Mutating a nanobody against a HicA family toxin

The target was a bacterial HicA family toxin from a type II toxin-antitoxin system.

Target sequence: MPLAFRDLKEEVEAEGYSLEMTSKGHYWVITPSGGKLITFAVNHKQNSRGEVFDSYVSKVRKAIREDQRKEELV

Starting nanobody, numbered sequentially rather than by an antibody scheme: QVQLVESGGGSVQAGGSLRLSCAASGRTSSLKSMAWFRQAPGKERENVAVIDFLFGETYYAESVKGRFTISRDNAKNTVYLQMNSLKPEDTAVYYCAAAKGIVLVLPPADEYDYWGQGTQVTVSS

Computed backbone of the complex, before any changes:
């Protein structure tokens, strides 16, 4: 089931990451050190509400876990 | 930084095949995705194919699905674009691009950090 963009944003930010919008309504997940981690698309309907498909949500979560794993090894 | 060098461009008759290569050098461990773009005269640069290095997923523009294949040789930091069943409308300058983050789907050019100088592909009827 798709996740609301706002919920994914809160989840990402709770981990210390941030989001930057690209020119076409995509977003970069930005690491705490300022690097680009992963980009994903948002399905915007009307207003500023948006949904993120499950396949993107799972990939964003996996990318964050992999990034955190690398930080632990350093 | 990172340098990208394309090769394999040239002229071919319609129905023919070409294989483009993009060799990455420099700080290549920072790269997480690579892509091919193309630009025909008078048109906007268009994303043709993407491959990500974490999930190994590939994405293609509808105009090339079934005819083009992007692939990666991890040992050589090289990606390829195999172009089969070429048409005159495939004529363009083809550019290799790379990003320091994982790129999903076919995003605009401004999501890529590094660019090659391009290689000409000409398909004659």
């Amino acid at each position: 089931m798709p996740l609301a963009f706002r919920d994914l944003k809160e989840e990402v930010e709770a981990e210390g990451y941030s989001l930057e919008m690209t020119s076409k309504g995509h977003y970069w997940v930005i690491t705490p050190s300022g690097g680009k981690l992963i980009t994903f698309a948002v399905n915007h309907k009307q207003n500023s509400r948006g949904e993120v498909f499950d396949s993107y949500v799972s990939k964003v979560r996996k990318a964050i876990r992999e990034d955190q794993r690398k930080e632990e090894l350093v | 930084q990172v340098q990208l060098v394309e090769s394999g461009g040239g002229s071919v008759q319609a129905g023919g095949s070409l294989r483009l290569s993009c060799a990455a050098s420099g700080r290549t461990s920072s790269l997480k995705s690579m892509a091919w773009f193309r630009q025909a005269p008078g048109k906007e640069r268009e994303n043709v194919a993407v491959i990500d290095f974490l999930f190994g997923e590939t994405y293609y523009a509808e105009s090339v699905k079934g005819r083009f294949t992007i692939s990666r040789d991890n040992a050589k930091n090289t990606v390829y674009l195999q172009m089969n069943s070429l048409k005159p409308e495939d004529t363009a300058v083809y550019y290799c691009a790379a990003a320091k983050g994982i790129v999903l789907v076919l995003p605009p050019a401004d999501e890529y950090d590094y660019w090659g100088q391009g290689t000409q592909v000409t398909v004659s009827s």

All structures and binding outcomes here were computed, and none was measured in an assay.

With F55E/V103W, the predicted interface was much less stable than in the starting design. The binder's Phe55, in CDR2, had rested against target Lys59 and Lys62, and its Val103, in CDR3, against target Trp28 and Thr39. The mutant could not be placed reliably on the target. Losing a ring that covered the lysines' hydrocarbon stems, or crowding in a tryptophan, could each have been responsible.

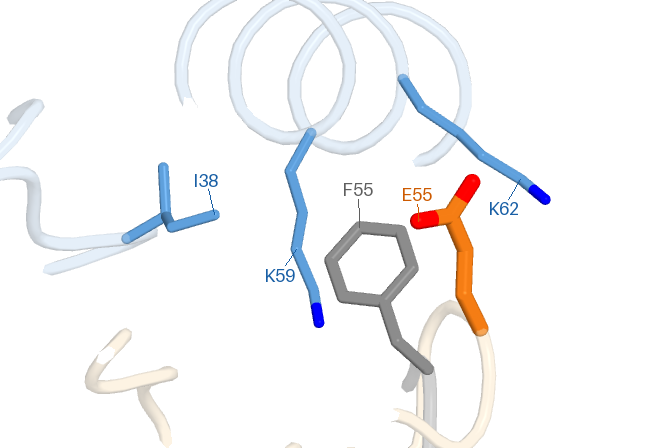
F55E beside target Ile38, Lys59 and Lys62, with the old side chain gray, the new one orange and target residues blue. In every panel, a dashed line is a polar contact in that particular model; the text goes by what most predictions agree on, which may be fewer bonds.

The predicted outcome of F55L/D110E was a loss of binding. Leucine kept binder position 55 hydrophobic but offered less surface, while glutamate lengthened a CDR3 side chain that had hydrogen-bonded to target Ser23. No dependable binding geometry emerged, so the cause stayed open.

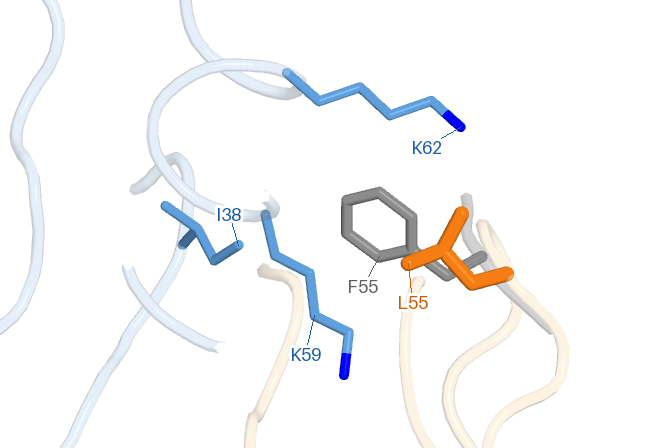
F55L near target Ile38, Lys59 and Lys62.

Upon F55G/P108D, the complex was predicted to form less readily. Glycine removed the binder's ring altogether, and aspartate replaced a CDR3 proline that had touched target Lys24. Both mutations could have loosened their loops, but the placement was too uncertain to tell.

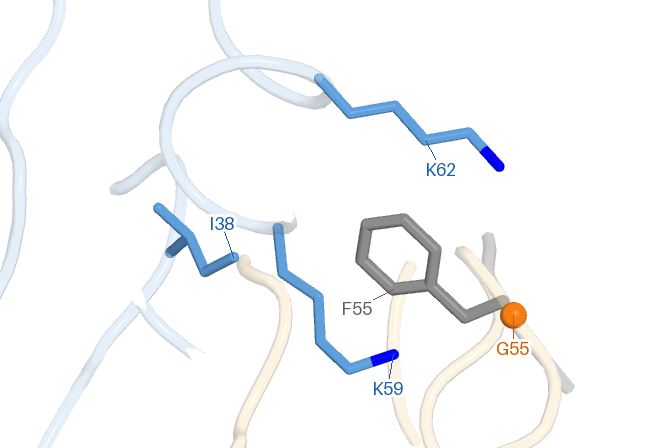
F55G near target Ile38, Lys59 and Lys62.

For E57D/P107R, binding was expected to increase greatly over the starting design. In CDR2, the shorter Asp57 kept the salt bridge to target Lys59, though not the glutamate's additional packing. In CDR3, Pro107 had only grazed target His26, whereas Arg107 lay against it and formed a hydrogen bond. That added reach plausibly outweighed two lost contacts, binder Val103 with target Thr39 and binder Glu111 with target Trp28, although neither mutation was tried alone. Both were carried forward as the running best.

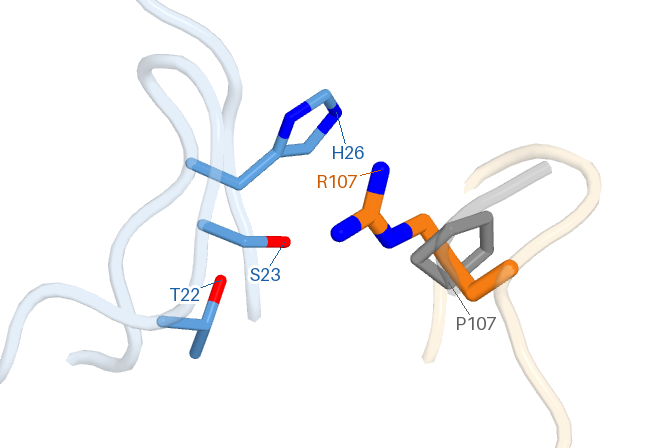
P107R with target Thr22, Ser23 and His26.

The modelled interface after F55I/I102T was far less stable than that of the running best. The binder's Phe55 had by now also reached target Ile38, but isoleucine met only the two lysines. In CDR3, Thr102 preserved Ile102's backbone hydrogen bonds to target Leu37 and Thr39 and its contact with Ile38. Together the mutations probably left that hydrophobic residue less well covered. Binder Leu54 gained contact with target Lys62, while binder Asp113 lost its salt bridge to target Lys36.

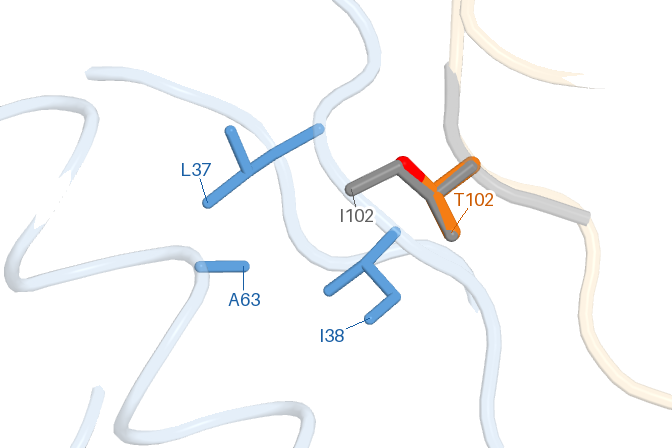
I102T with target Leu37, Ile38 and Ala63.

V105M/R107Y gave a predicted gain in binding. The binder's Val105 had only brushed target Tyr56 in the running best, but the longer, flexible methionine reached Thr39, Phe40, Ala41 and Tyr56. Binder Tyr107 spread over target Thr22, His26, Trp28 and Thr39, hydrogen-bonding to Thr22 and the backbone of Tyr27. Binder Glu111 traded its hydrogen bond to target Thr22 for one to Trp28 and took over the Lys36 salt bridge from binder Asp113. Fuller coverage of the target's strands seemed the likely benefit, and this mutant became the running best.

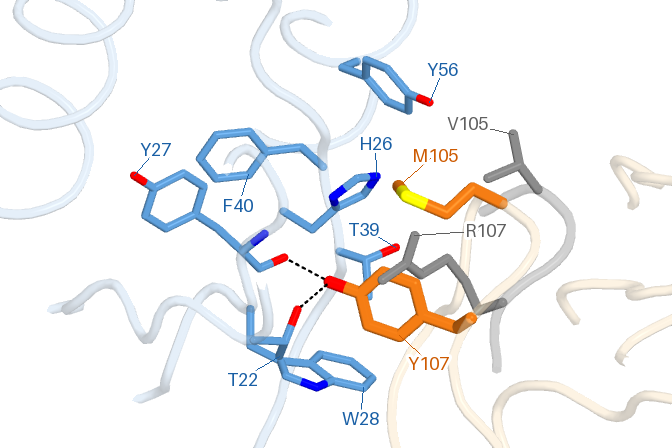
R107Y and V105M with target Thr22, His26, Tyr27, Trp28, Thr39, Phe40 and Tyr56.

With F55G/I102K, the modelled complex formed far less readily. Both original binder residues had leaned on target Ile38. The mutant had no trustworthy placement, but removing one hydrophobic neighbor and charging the other, near several target lysines, offered a plausible reason.

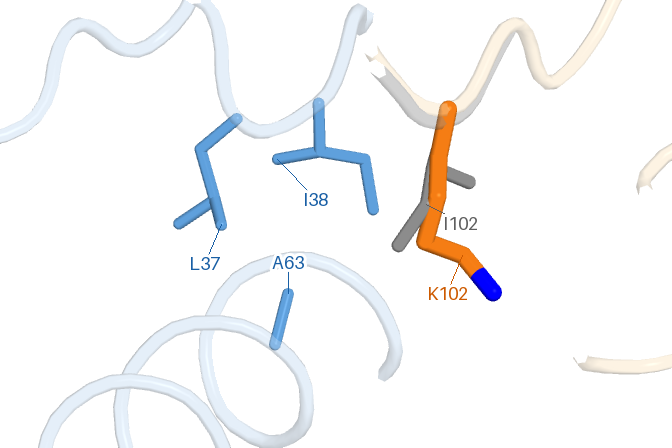
I102K near target Leu37, Ile38 and Ala63.

For L104I/Y107P, binding was expected to fall well below the running best. In CDR3, Ile104 still met target Ile38, Tyr56 and Lys59 but lacked the leucine's backbone hydrogen bond to Thr39. Proline gave up the tyrosine's network and scarcely reached target His26. Binder Met105 also lost target Thr39 and Phe40, and binder Phe55 lost Ile38. Regained polar contacts to target Thr22 and Lys36 apparently could not make up for a poorly seated loop.

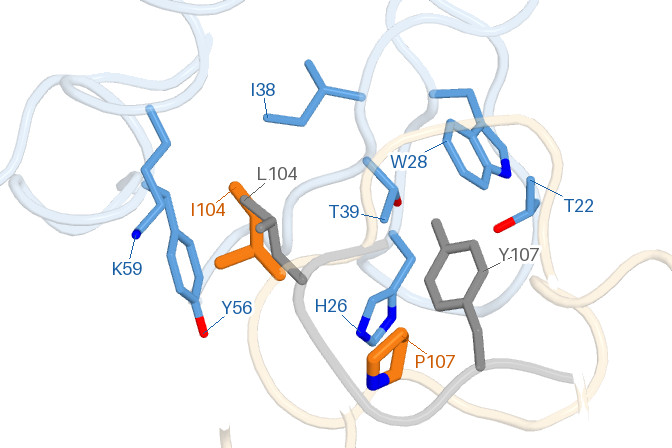
L104I and Y107P with target Thr22, His26, Trp28, Ile38, Thr39, Tyr56 and Lys59.

After Y107P/E111D, the predicted interface was much less stable. The binder's shorter Asp111 still hydrogen-bonded to target Trp28 and now lay against it, but lost Thr22 and the Lys36 salt bridge. Pro107 again made little contact, and binder Met105 withdrew from target Thr39, Phe40 and Ala41. This repeated withdrawal suggested that proline at 107 affected how the neighboring loop residues sat.

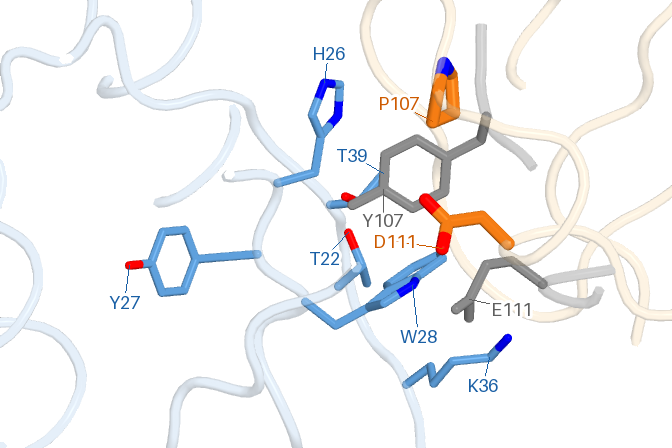
E111D and Y107P with target Thr22, His26, Tyr27, Trp28, Lys36 and Thr39.

The computed outcome of V103I/Y107Q was no real change in binding. Binder Ile103 met target Trp28 as valine had, while Gln107 replaced the tyrosine's many contacts with a hydrogen bond to His26. Binder Met105 lost target Ala41, but Pro108 picked up target Lys24 and Ile102 added a backbone hydrogen bond to target Thr39. The tyrosine's network thus appeared dispensable, at least alongside Ile103. The running best was retained.

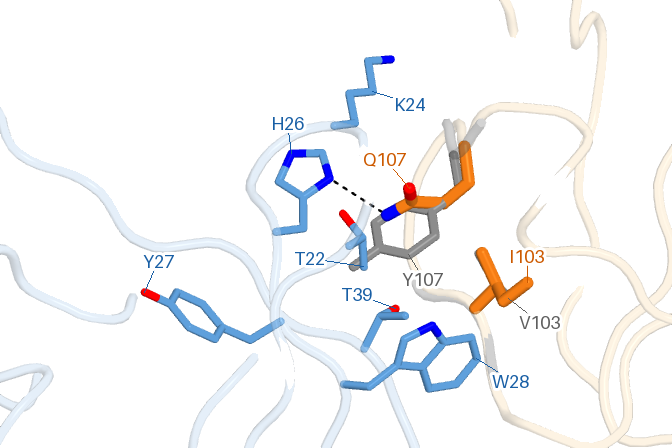
Y107Q and V103I with target Thr22, Lys24, His26, Tyr27, Trp28 and Thr39.

Upon K32I/G101P/M105F/Y107P, the complex was predicted to form far less readily. The mutations removed a CDR1 charge near the like-charged target Lys70, enlarged binder residue 105 and put two prolines into CDR3, one replacing a glycine at the fringe of target Trp28, Lys36 and Leu37. The prolines may have distorted the loop, but without a reliable structure no mutation could be singled out.

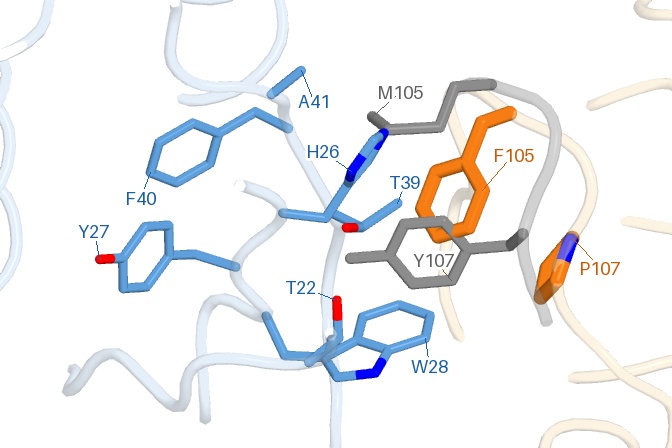
M105F and Y107P near target Thr22, His26, Tyr27, Trp28, Thr39, Phe40 and Ala41.

For L31I/L54F/M105F/Y107L, binding was expected to increase relative to the running best. The binder's Phe105 kept all the methionine's partners and added target His26, a setting rich in rings that suited an aromatic side chain. Leu107 touched only target Trp28, again suggesting that the tyrosine's hydrogen bonds were optional. In CDR2, Phe54 lay against target Glu66 where leucine had met Ala63. CDR1 position 31 made no lasting contact before or after. The credit could not be divided, and all four mutations entered the running best.

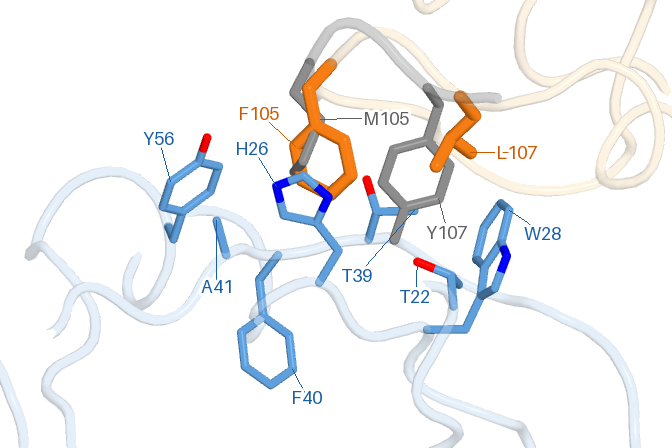
M105F and Y107L with target Thr22, His26, Trp28, Thr39, Phe40, Ala41 and Tyr56.

G101N/L104M left the modelled interface far less stable. Binder Asn101 pressed against target Trp28 and Lys36, which glycine had hardly reached. Met104 kept target Ile38, Lys59 and the backbone bond to Thr39, but exchanged Tyr56 for Phe40. Binder Val103 lost target Trp28, and binder Glu111 shifted its packing from Thr22 to Trp28. The asparagine may have crowded the loop, or methionine may have fitted the leucine's site poorly.

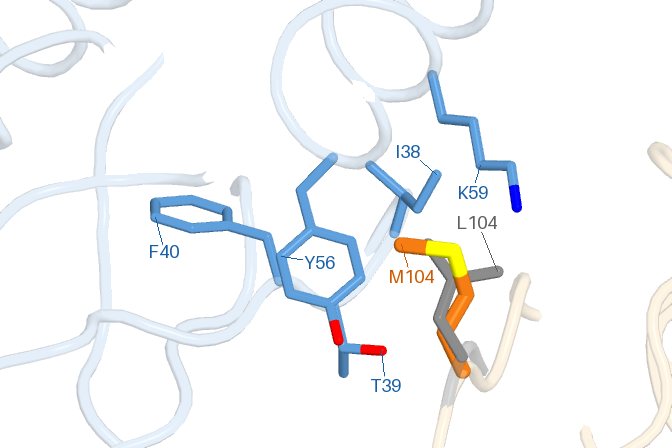
L104M with target Ile38, Thr39, Phe40, Tyr56 and Lys59.

The predicted outcome of D57E/V103Q was a loss of binding. Binder Glu57 kept the salt bridge to target Lys59 and added packing, Gln103 still touched target Trp28, and only binder Glu111's contact with target Thr22 disappeared. These contacts explained little, though a polar amide may have suited the tryptophan's face less well than valine.

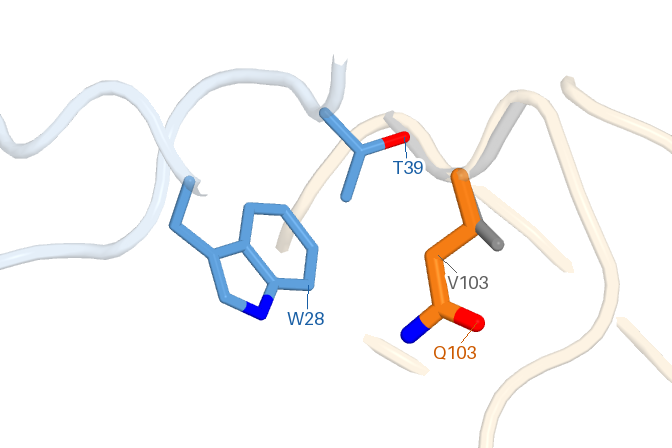
V103Q with target Trp28 and Thr39.

With F54L/F55W/D57L/K100Q, the modelled complex formed less readily. Binder Leu54 lost target Glu66 and found no stable partner, and Leu57 touched target Lys59 but could not form a salt bridge. Trp55 kept the phenylalanine's partners, while CDR3 position 100 remained marginal to target Lys36. The lost charge pair and ring contact were the likeliest costs.

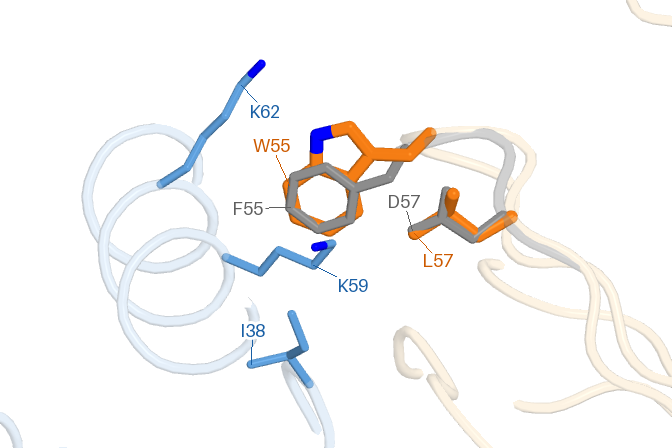
F55W and D57L with target Ile38, Lys59 and Lys62.

For F54L/I102P, binding was expected to drop far below the running best. The mutant could not be positioned with confidence. Besides the loss of the ring against target Glu66, proline lacks an amide hydrogen, so it probably disrupted the backbone pairing of binder residue 102 with target Leu37 and Thr39.

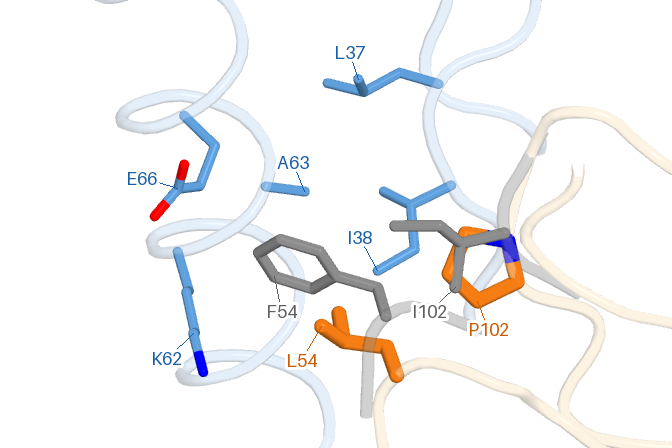
I102P and F54L near target Leu37, Ile38, Lys62, Ala63 and Glu66.

After F105P/L107P, the predicted interface was much less stable. Binder Pro105 retained only target Tyr56, and Pro107 left Trp28 to skim His26. Binder Leu104 lost its backbone bond to target Thr39, and binder Phe55 lost Ile38. New contacts elsewhere, including a hydrogen bond from binder Tyr59 to target Lys59, and relief of the like-charge pairing at target Lys70 apparently did not offset the vacated surface.

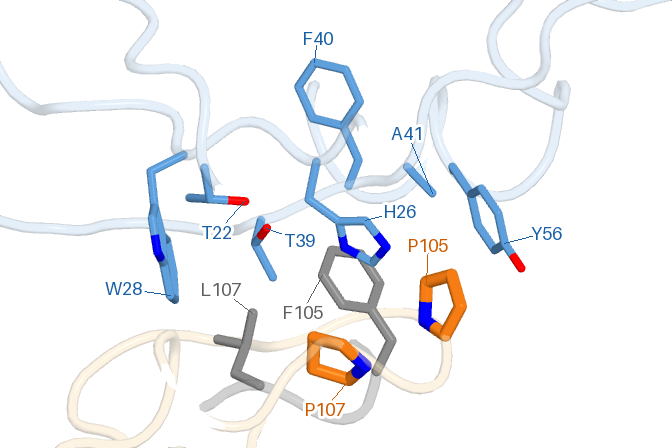
F105P and L107P with target Thr22, His26, Trp28, Thr39, Phe40, Ala41 and Tyr56.

I102K/V103F/F105Q/L107E gave a large predicted loss of binding. Binder Lys102 kept its backbone bonds and contact with target Ile38, and Phe103 reached Thr39 as well as Trp28. Gln105, however, held only target His26, and Glu107 left Trp28 to hydrogen-bond with that histidine. Binder Pro108 and Asp110 regained target Lys24 and Ser23. Trading three hydrophobic side chains for polar ones probably cost more than these additions returned.

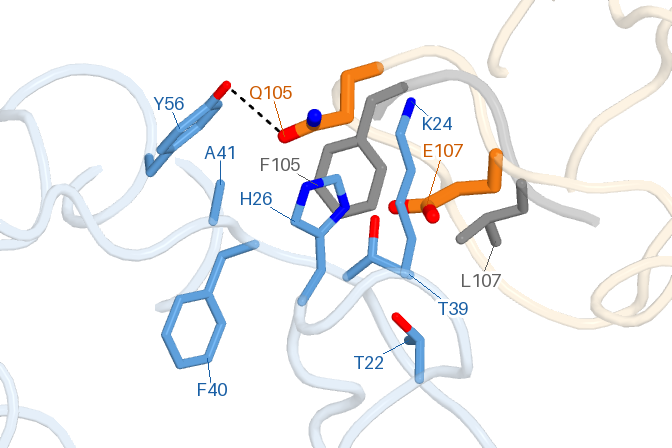
F105Q and L107E with target Thr22, Lys24, His26, Thr39, Phe40, Ala41 and Tyr56.

The best design overall was the L31I/L54F/M105F/Y107L mutant, which differed from the start by L31I/L54F/E57D/V105F/P107L. It was predicted to bind far better than the starting nanobody, with a confidently modelled interface.

Final sequence: QVQLVESGGGSVQAGGSLRLSCAASGRTSSIKSMAWFRQAPGKERENVAVIDFFFGDTYYAESVKGRFTISRDNAKNTVYLQMNSLKPEDTAVYYCAAAKGIVLFLLPADEYDYWGQGTQVTVSS

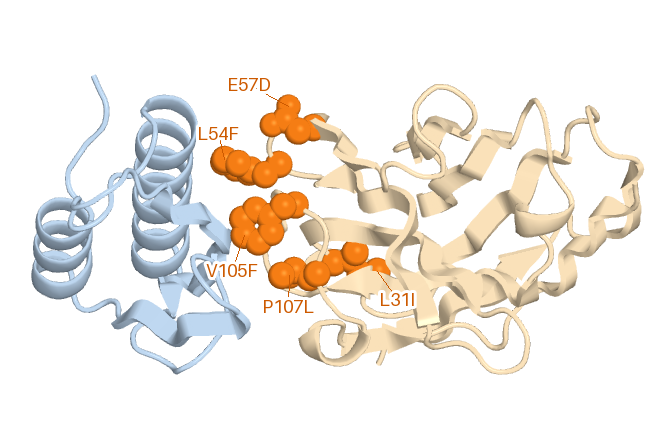
The final complex, with the target pale blue, the binder pale orange and side chains that differ from the start as orange spheres.

Since mutations always came in groups, the preferences at single positions remained inferences. The predictions favored a hydrophobic CDR3 laid along the target's strands. Binder Ile102 paired its backbone with target Leu37 and Thr39 and covered Ile38, while Leu104 bonded to Thr39 and sat among Ile38, Tyr56 and Lys59. Position 105 did best with a large hydrophobic residue, phenylalanine in the final design, against target His26, Thr39, Phe40, Ala41 and Tyr56. Valine or isoleucine at 103 suited target Trp28. Position 107 was more permissive, with arginine, tyrosine, glutamine and leucine all appearing in mutants predicted to hold or improve binding.

Around this core, the predictions favored binder Phe55 over target Ile38, Lys59 and Lys62, Phe54 against Glu66, and the acidic Asp57 and Glu111 paired with target Lys59 and Lys36, respectively. They disfavored mutants that put proline at binder positions 101, 102, 105 or 107, put polar side chains at 102, 103 or 105, replaced Phe55 or Leu104, or gave up either salt bridge in the final design.